Q: The target is a DJ-1/PfpI domain-containing protein from Dinophyceae: MAEITVLVPVADDSEEIETACITDTLTRAGAKVVVASVMPNLQVKMSRGLKIVADCSIEDCAGKEWDAIVCPGGMPGAEHLRDSPALIELLKEQSKRSKVTAAMCASPAVVFSTHGLLPETATCYPNPKFKAMVPGWQEAQVVVDGHVITSQGPGTSLHFALKIVEKLFGKEKSEETAKAMLVDLH

The starting design is a 69-residue minibinder: GNNEEKKKIKKMIRKARKKLQEIAIASYLVYEKLKKAGLLSKEDEEEFFEKMQDLADKNEFLKKLEKKL

Modelled complex:
Amino acid sequence: MAEITVLVPVADDSEEIETACITDTLTRAGAKVVVASVMPNLQVKMSRGLKIVADCSIEDCAGKEWDAIVCPGGMPGAEHLRDSPALIELLKEQSKRSKVTAAMCASPAVVFSTHGLLPETATCYPNPKFKAMVPGWQEAQVVVDGHVITSQGPGTSLHFALKIVEKLFGKEKSEETAKAMLVDLH
Amino acid sequence: GNNEEKKKIKKMIRKARKKLQEIAIASYLVYEKLKKAGLLSKEDEEEFFEKMQDLADKNEFLKKLEKKL
Repeated sequence: MAEITVLVPVADDSEEIETACITDTLTRAGAKVVVASVMPNLQVKMSRGLKIVADCSIEDCAGKEWDAIVCPGGMPGAEHLRDSPALIELLKEQSKRSKVTAAMCASPAVVFSTHGLLPETATCYPNPKFKAMVPGWQEAQVVVDGHVITSQGPGTSLHFALKIVEKLFGKEKSEETAKAMLVDLH
Repeated sequence: GNNEEKKKIKKMIRKARKKLQEIAIASYLVYEKLKKAGLLSKEDEEEFFEKMQDLADKNEFLKKLEKKL
């Protein structure tokens, strides 16, 4: 049985609520989630103090195929993601294959917009500094445009992750996962 | 209307919106450098946010005009 694989890049000062919601929800749905550090060390200190140990470095992910690459926000975490050549190459290859790329909070602006990875419509954290970089900005919790999924902030993280589950596994799996997590999708 | 003229104008609007996006990205990178260097006053940061809001508003206005075509 083919395993659905998801790459979640992280950095120092990545957003811990967003990261945890992404990894937890996708794992519940049955994805193999790989957390990869873009920093020199596998241990990263997140934006509000949580320390985690990534599974591998982002360089270890080069040349592999992913069903989704999902970028959390957080500042300056998103800037570290933006500045990782290995991550950006993976995102550009993912986009060329029309496979899922997803970003939330600061990352749609700081990572995706900067590198020409945004579709016509998207969202991000509703601060003017980010919105100005996202010309198709939508006031919505989650925006899906083709293979690109974007969302706004920590409070939208579960809906974001469940939309990715829907894209990868279908609507029934997303609804089952949401129910198990006590998330109301209506 | 003239469908060919509308397509030409839409293309012009998309180019203008792309330029606005490019200005926003470049401005953010400067802001980032200044903030990390401790060179921004509270007033500087407030003004930066206002100018970025102006860019977003211009982009939204052009998007609204494009939808009329």

Where do they meet?

A: The binder's first helix lies against a largely nonpolar target patch around V110, F130, A132 and M133, bordered by charged E79 and R82. Its second helix runs past the target's P128, K129 and A132 to P135 in a loop. All structures and binding outcomes here are computed, not measured.

Q: Does binding improve with these binder substitutions: A to F at position 24, E to D at 32, F to Y at 48 and F to R at 49?

A: No, predicted binding declines sharply, and the candidate has no reliable placement. Binder A24 sits against the target's A132 and M133, where a ring may not fit, though any of the substitutions could contribute. The start remains the parent sequence, the best so far.

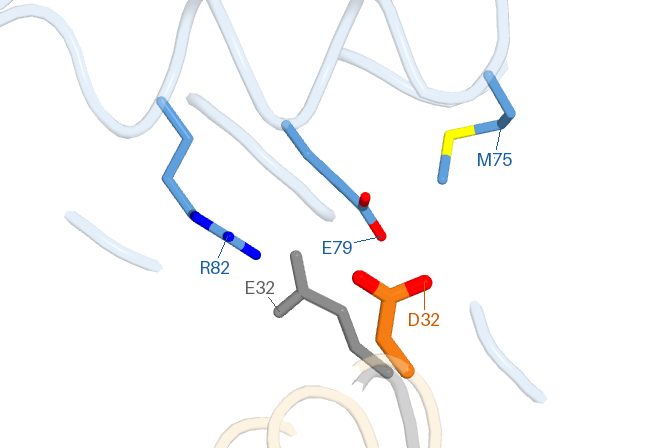
E to D at position 32 on the parent's pose, with the old side chain gray, the new orange, and target M75, E79 and R82 blue. Throughout, dashed lines are the polar contacts of just the one model drawn; only those that persist from model to model count as bonds in the text.

Q: Could R to K at position 17 give a tighter hold?

A: Yes, a tighter hold is predicted. Arginine hydrogen-bonds to the backbone of target P135, whereas lysine rests against that proline. Other contacts shift: binder R14 gains a salt bridge to target E120, and binder K63 a hydrogen bond to target W137's backbone. The shorter side chain may let the helices settle differently. K17 is carried forward.

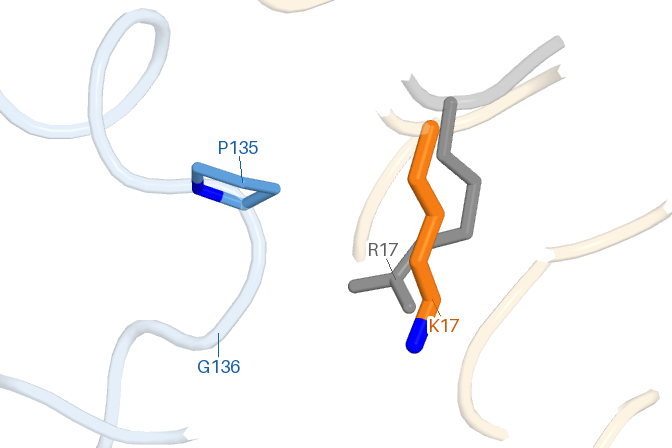
R to K at position 17, beside target P135 and G136.

Q: True or false: L to P at position 20, A to E at 24, E to P at 32 and E to R at 66 make a weaker binder.

A: True, it is predicted to be far weaker, with no dependable bound arrangement. Two prolines may disrupt the first helix, and E24 would bring charge to the target's nonpolar A132 and M133.

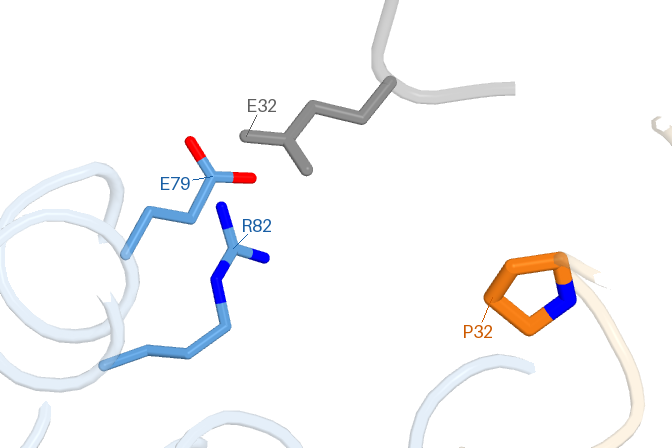
E to P at position 32 on the parent's pose, near target E79 and R82.

Q: Does it hurt or help to change A to G at position 24, V to I at 30, N to A at 59 and K to Q at 63?

A: It helps predicted binding, and this becomes the parent sequence. Binder Q63 keeps the hydrogen bond to target W137's backbone and adds others to P135's backbone and Q138. An amide, both donor and acceptor, plausibly suits that loop. Binder A59 still meets target P135, G24 only grazes the target, and I30 makes no lasting contact. No single substitution can take the credit.

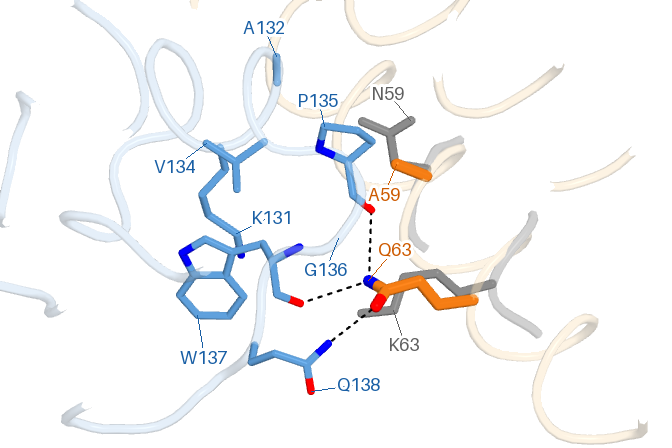
K to Q at position 63 and N to A at 59, with target P135, G136, W137 and Q138.

Q: Would Q to W at position 21 be worth keeping?

A: No, computed binding falls steeply. Tryptophan keeps the hydrogen bond to target S113 and adds contact with M133, but binder K17, A59 and Q63 all lose contacts with target P135. The bulky ring may push the binder off that loop.

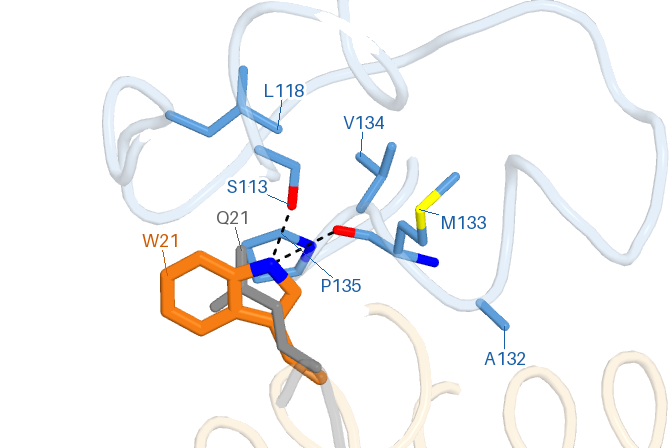
Q to W at position 21, among target S113, M133 and P135.

Q: What happens with K to E at position 17, Q to E at 21, F to L at 49 and A to S at 56?

A: Predicted binding deteriorates greatly, and no convincing complex forms. In the parent sequence, K17 and Q21 both lie against target P135. Two acids may be poorly tolerated beside its nonpolar ring, although the cause is not isolated.

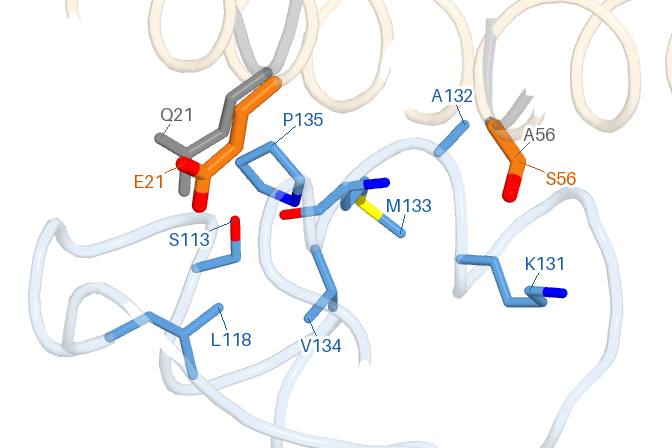
Q to E at position 21 and A to S at 56 on the parent's pose, near target S113, K131 and P135.

Q: Compared with the parent sequence, does R to Q at position 14 improve binding?

A: No, predicted binding is on a par, so R14 stays. The salt bridge to target E120 becomes a hydrogen bond, while binder K10 forms its own bridge to E120, perhaps compensating.

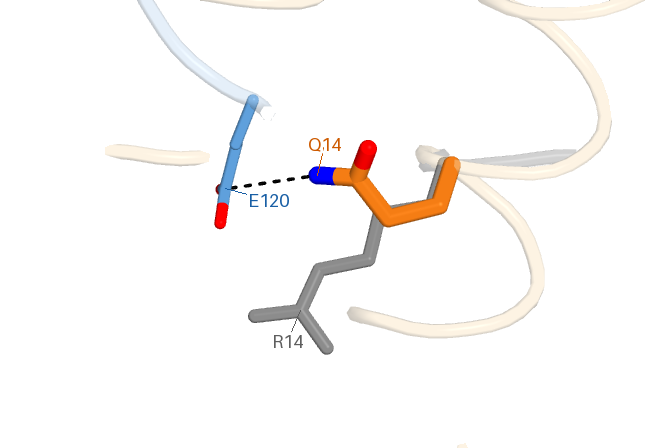
R to Q at position 14, beside target E120.

Q: Could K to R at position 17, Y to F at 28 and Q to M at 63 tighten the hold?

A: No, the modelled hold is much looser. Binder F28 keeps the ring's packing but lacks the hydroxyl that bonds to target E79. Binder M63 touches target G136 but loses glutamine's hydrogen bonds. Those losses may outweigh the bonds binder R17 makes to the backbone of target E120 and P135.

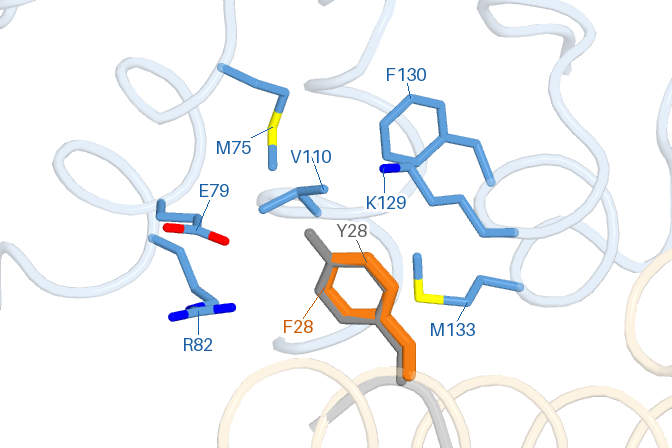
Y to F at position 28, among target E79, V110, K129, F130 and M133.

Q: True or false: R to K at position 14, L to F at 20 and Q to Y at 53 weaken binding.

A: True, predicted binding weakens. Binder K14 still bridges to target E120, with less packing, while F20 and Y53 contact what their predecessors do. Binder Q63 loses its bond to target P135, but other contacts appear, so the explanation is unclear.

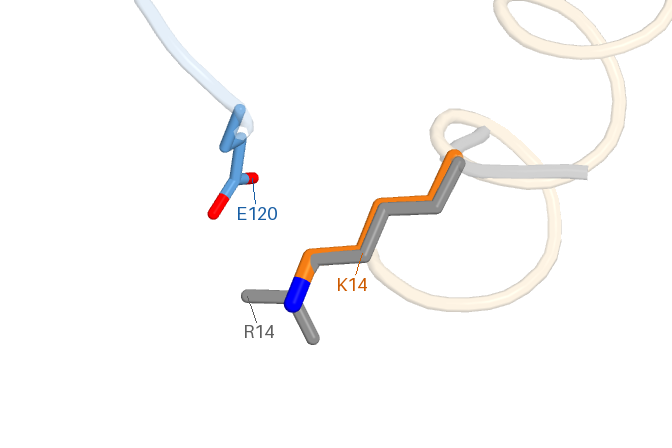
R to K at position 14, beside target E120.

Q: Say whether Y to W at position 28, E to K at 32 and L to Y at 55 hurt or help.

A: They hurt predicted binding badly, leaving the binder's placement uncertain. Larger rings may crowd the target surface that binder Y28 and L55 cover, and K32 would replace a salt bridge to target R82 with like charges.

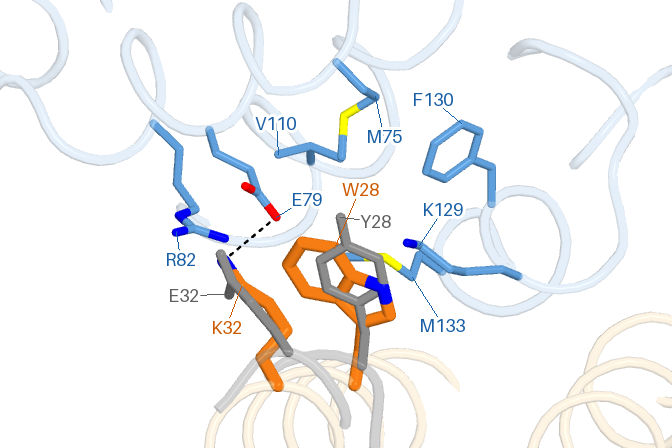
Y to W at position 28 and E to K at 32, with target E79, R82, F130 and M133.

Q: Would L to M at position 20, Y to F at 28 and A to T at 56 be worth adopting?

A: No, computed binding drops sharply, with no trustworthy pose to inspect. Binder Y28's bond to target E79 is again impossible, but T56, replacing an alanine against target K131, could also matter, as could M20.

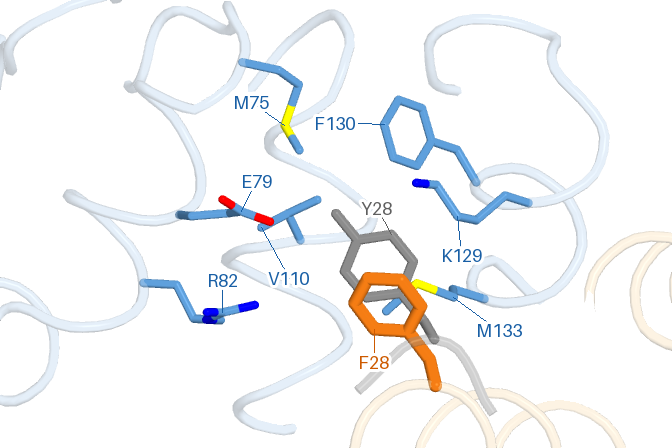
Y to F at position 28, with target E79, V110, F130 and M133.

Q: What happens when the binder carries R to Q at position 14, L to M at 29, E to L at 32 and M to F at 52?

A: Binding is expected to deteriorate greatly, and no clear docking emerges. Q14 alone changes little, so suspicion falls elsewhere. Binder L32 cannot bridge to target R82, and rigid F52 may fit target P128, K129 and A132 less well than flexible methionine.

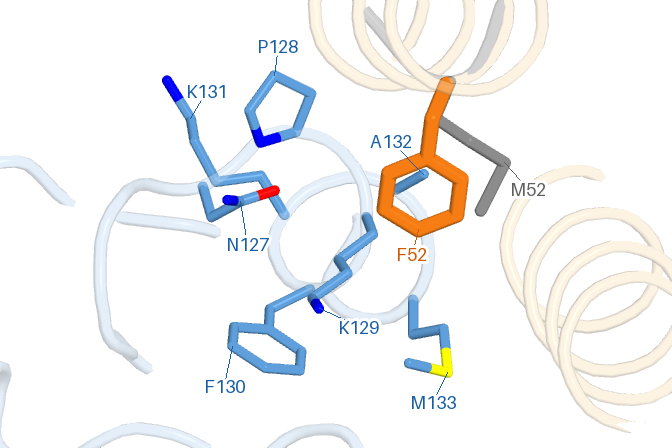
M to F at position 52 on the parent's pose, near target P128, K129 and A132.

Q: Does a candidate with Y to H at position 28, E to K at 32 and A to F at 59 improve on the parent sequence?

A: No, predicted binding declines severely, without a credible pose. Histidine offers the target's nonpolar patch less surface than tyrosine, lysine would face target R82, and phenylalanine may crowd target P135. Any could be responsible.

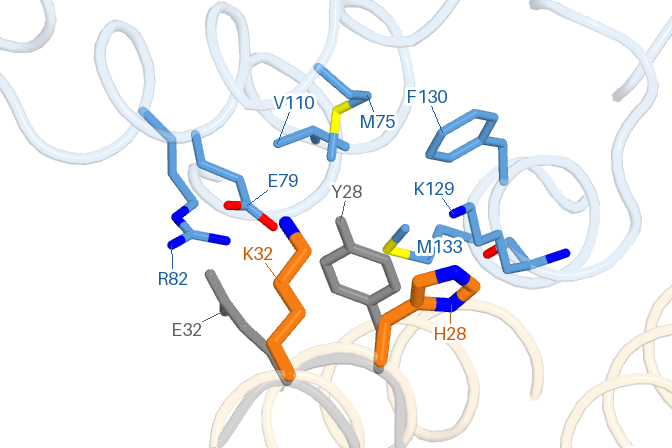
Y to H at position 28 and E to K at 32 on the parent's pose, near target E79, R82 and M133.

Q: Could Y to F at position 28, E to L at 32, Q to E at 53 and L to K at 55 give a tighter hold?

A: No, the predicted hold is far looser, and the bound geometry is unresolved. The binder gives up the groups at 28 and 32 that bond to target E79 and R82, and would place charges by nonpolar P128 and A132. Both changes may be costly.

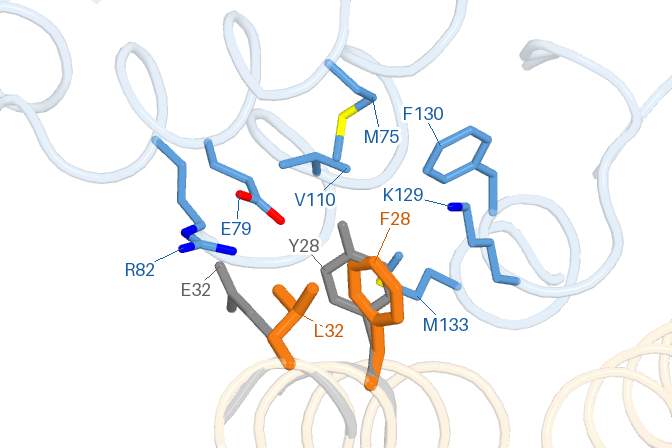
Y to F at position 28 and E to L at 32 on the parent's pose, near target E79, R82 and F130.

Q: True or false: E to D at position 50, M to Q at 52 and Q to M at 63 make a weaker binder.

A: True, it is computed to be weaker. Binder position 50 has no stable target contact either way, and Q52 keeps methionine's neighbours but is more polar. M63 again forfeits the hydrogen bonds to target P135, W137 and Q138, a plausible contributor.

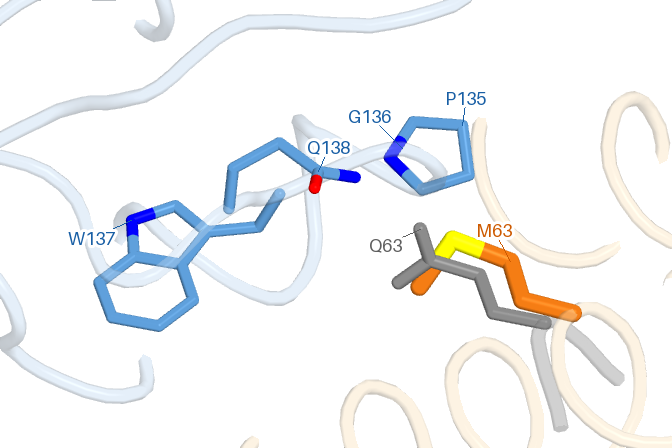
Q to M at position 63, beside target P135, G136, W137 and Q138.

Q: Does E to P at position 32, alone, hurt or help?

A: It hurts predicted binding. Glutamate bridges to target R82 despite sitting near acidic E79, whereas proline makes no lasting contact. The lost bridge, strain in the helix, or both may explain it.

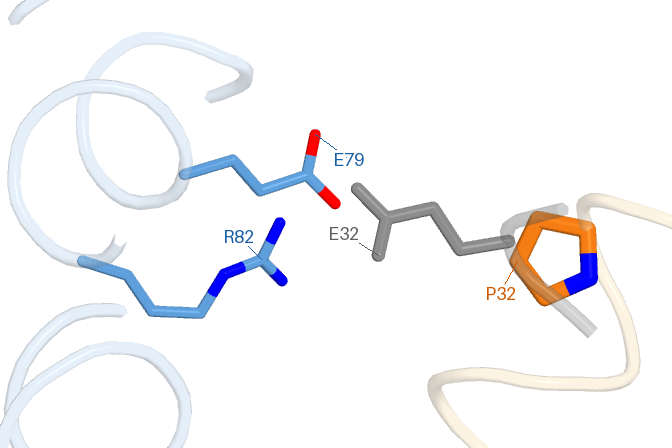
E to P at position 32, with target E79 and R82.

Q: Would K to M at position 17, Y to A at 28, M to Q at 52 and Q to L at 53 be worth keeping?

A: No, predicted binding declines drastically, and the binder finds no settled position. Alanine removes the ring covering target V110, K129, F130 and M133, along with the bond to E79. That is a likely cause, though not an isolated one.

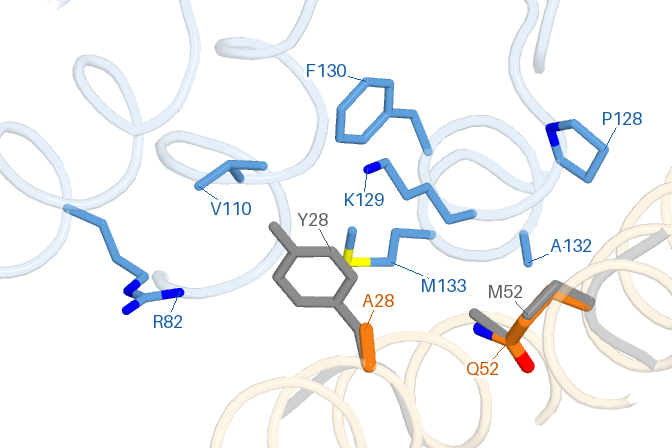
Y to A at position 28 and M to Q at 52 on the parent's pose, near target V110, P128, K129 and M133.

Q: What happens with I to K at position 23, Y to H at 31 and A to V at 56?

A: Predicted binding improves, and all three are kept. Binder A56 touches target K131, while valine also reaches P128 and A132, perhaps filling spare room. Binder F48 gains packing against target K129, and binder E60 a salt bridge to target K131. Positions 23 and 31 have no persistent target contact before or after, but may help indirectly.

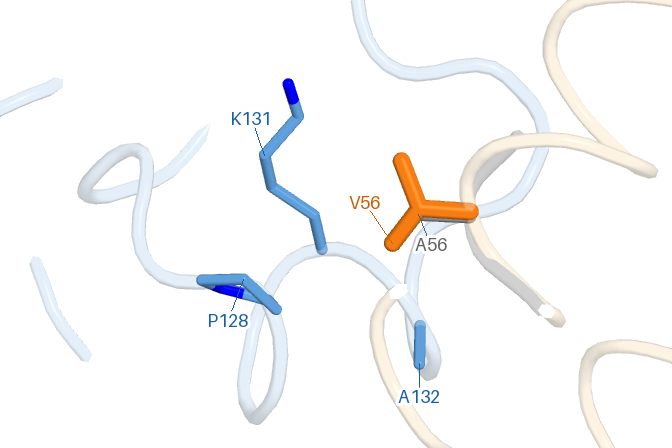
A to V at position 56, among target P128, K131 and A132.

Q: Which design is best overall?

A: That last candidate, predicted to bind far better than the start: GNNEEKKKIKKMIRKAKKKLQEKGIASYLIHEKLKKAGLLSKEDEEEFFEKMQDLVDKAEFLQKLEKKL

It carries K17, K23, G24, I30, H31, V56, A59 and Q63.

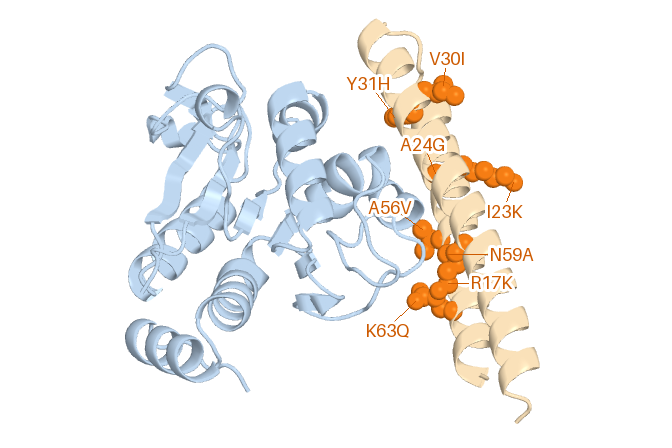
The final complex, with the target pale blue, the binder pale orange and side chains that differ from the start as orange spheres.

Q: What does this target want from a binder?

A: On the binder's first helix, the predictions favor tyrosine at 28 to cover the nonpolar patch and bond to target E79, and glutamate at 32 to pair with target R82. Beside target P135, they prefer lysine to arginine at 17 and glutamine to tryptophan at 21. Position 14 tolerates arginine or glutamine.

On the second helix, they favor moderately sized nonpolar side chains, M52 and V56, against target P128 and A132, and glutamine at 63 to hydrogen-bond with the target's loop. Small residues appear to suit binder positions 24 and 59.

They argue against helix prolines, bulky rings at 21, 24, 52 or 59, new charges against nonpolar target surface, and losing the hydrogen bonds at 28 and 63. Only positions 14, 17, 21 and 32 are changed alone, so the other preferences are less certain.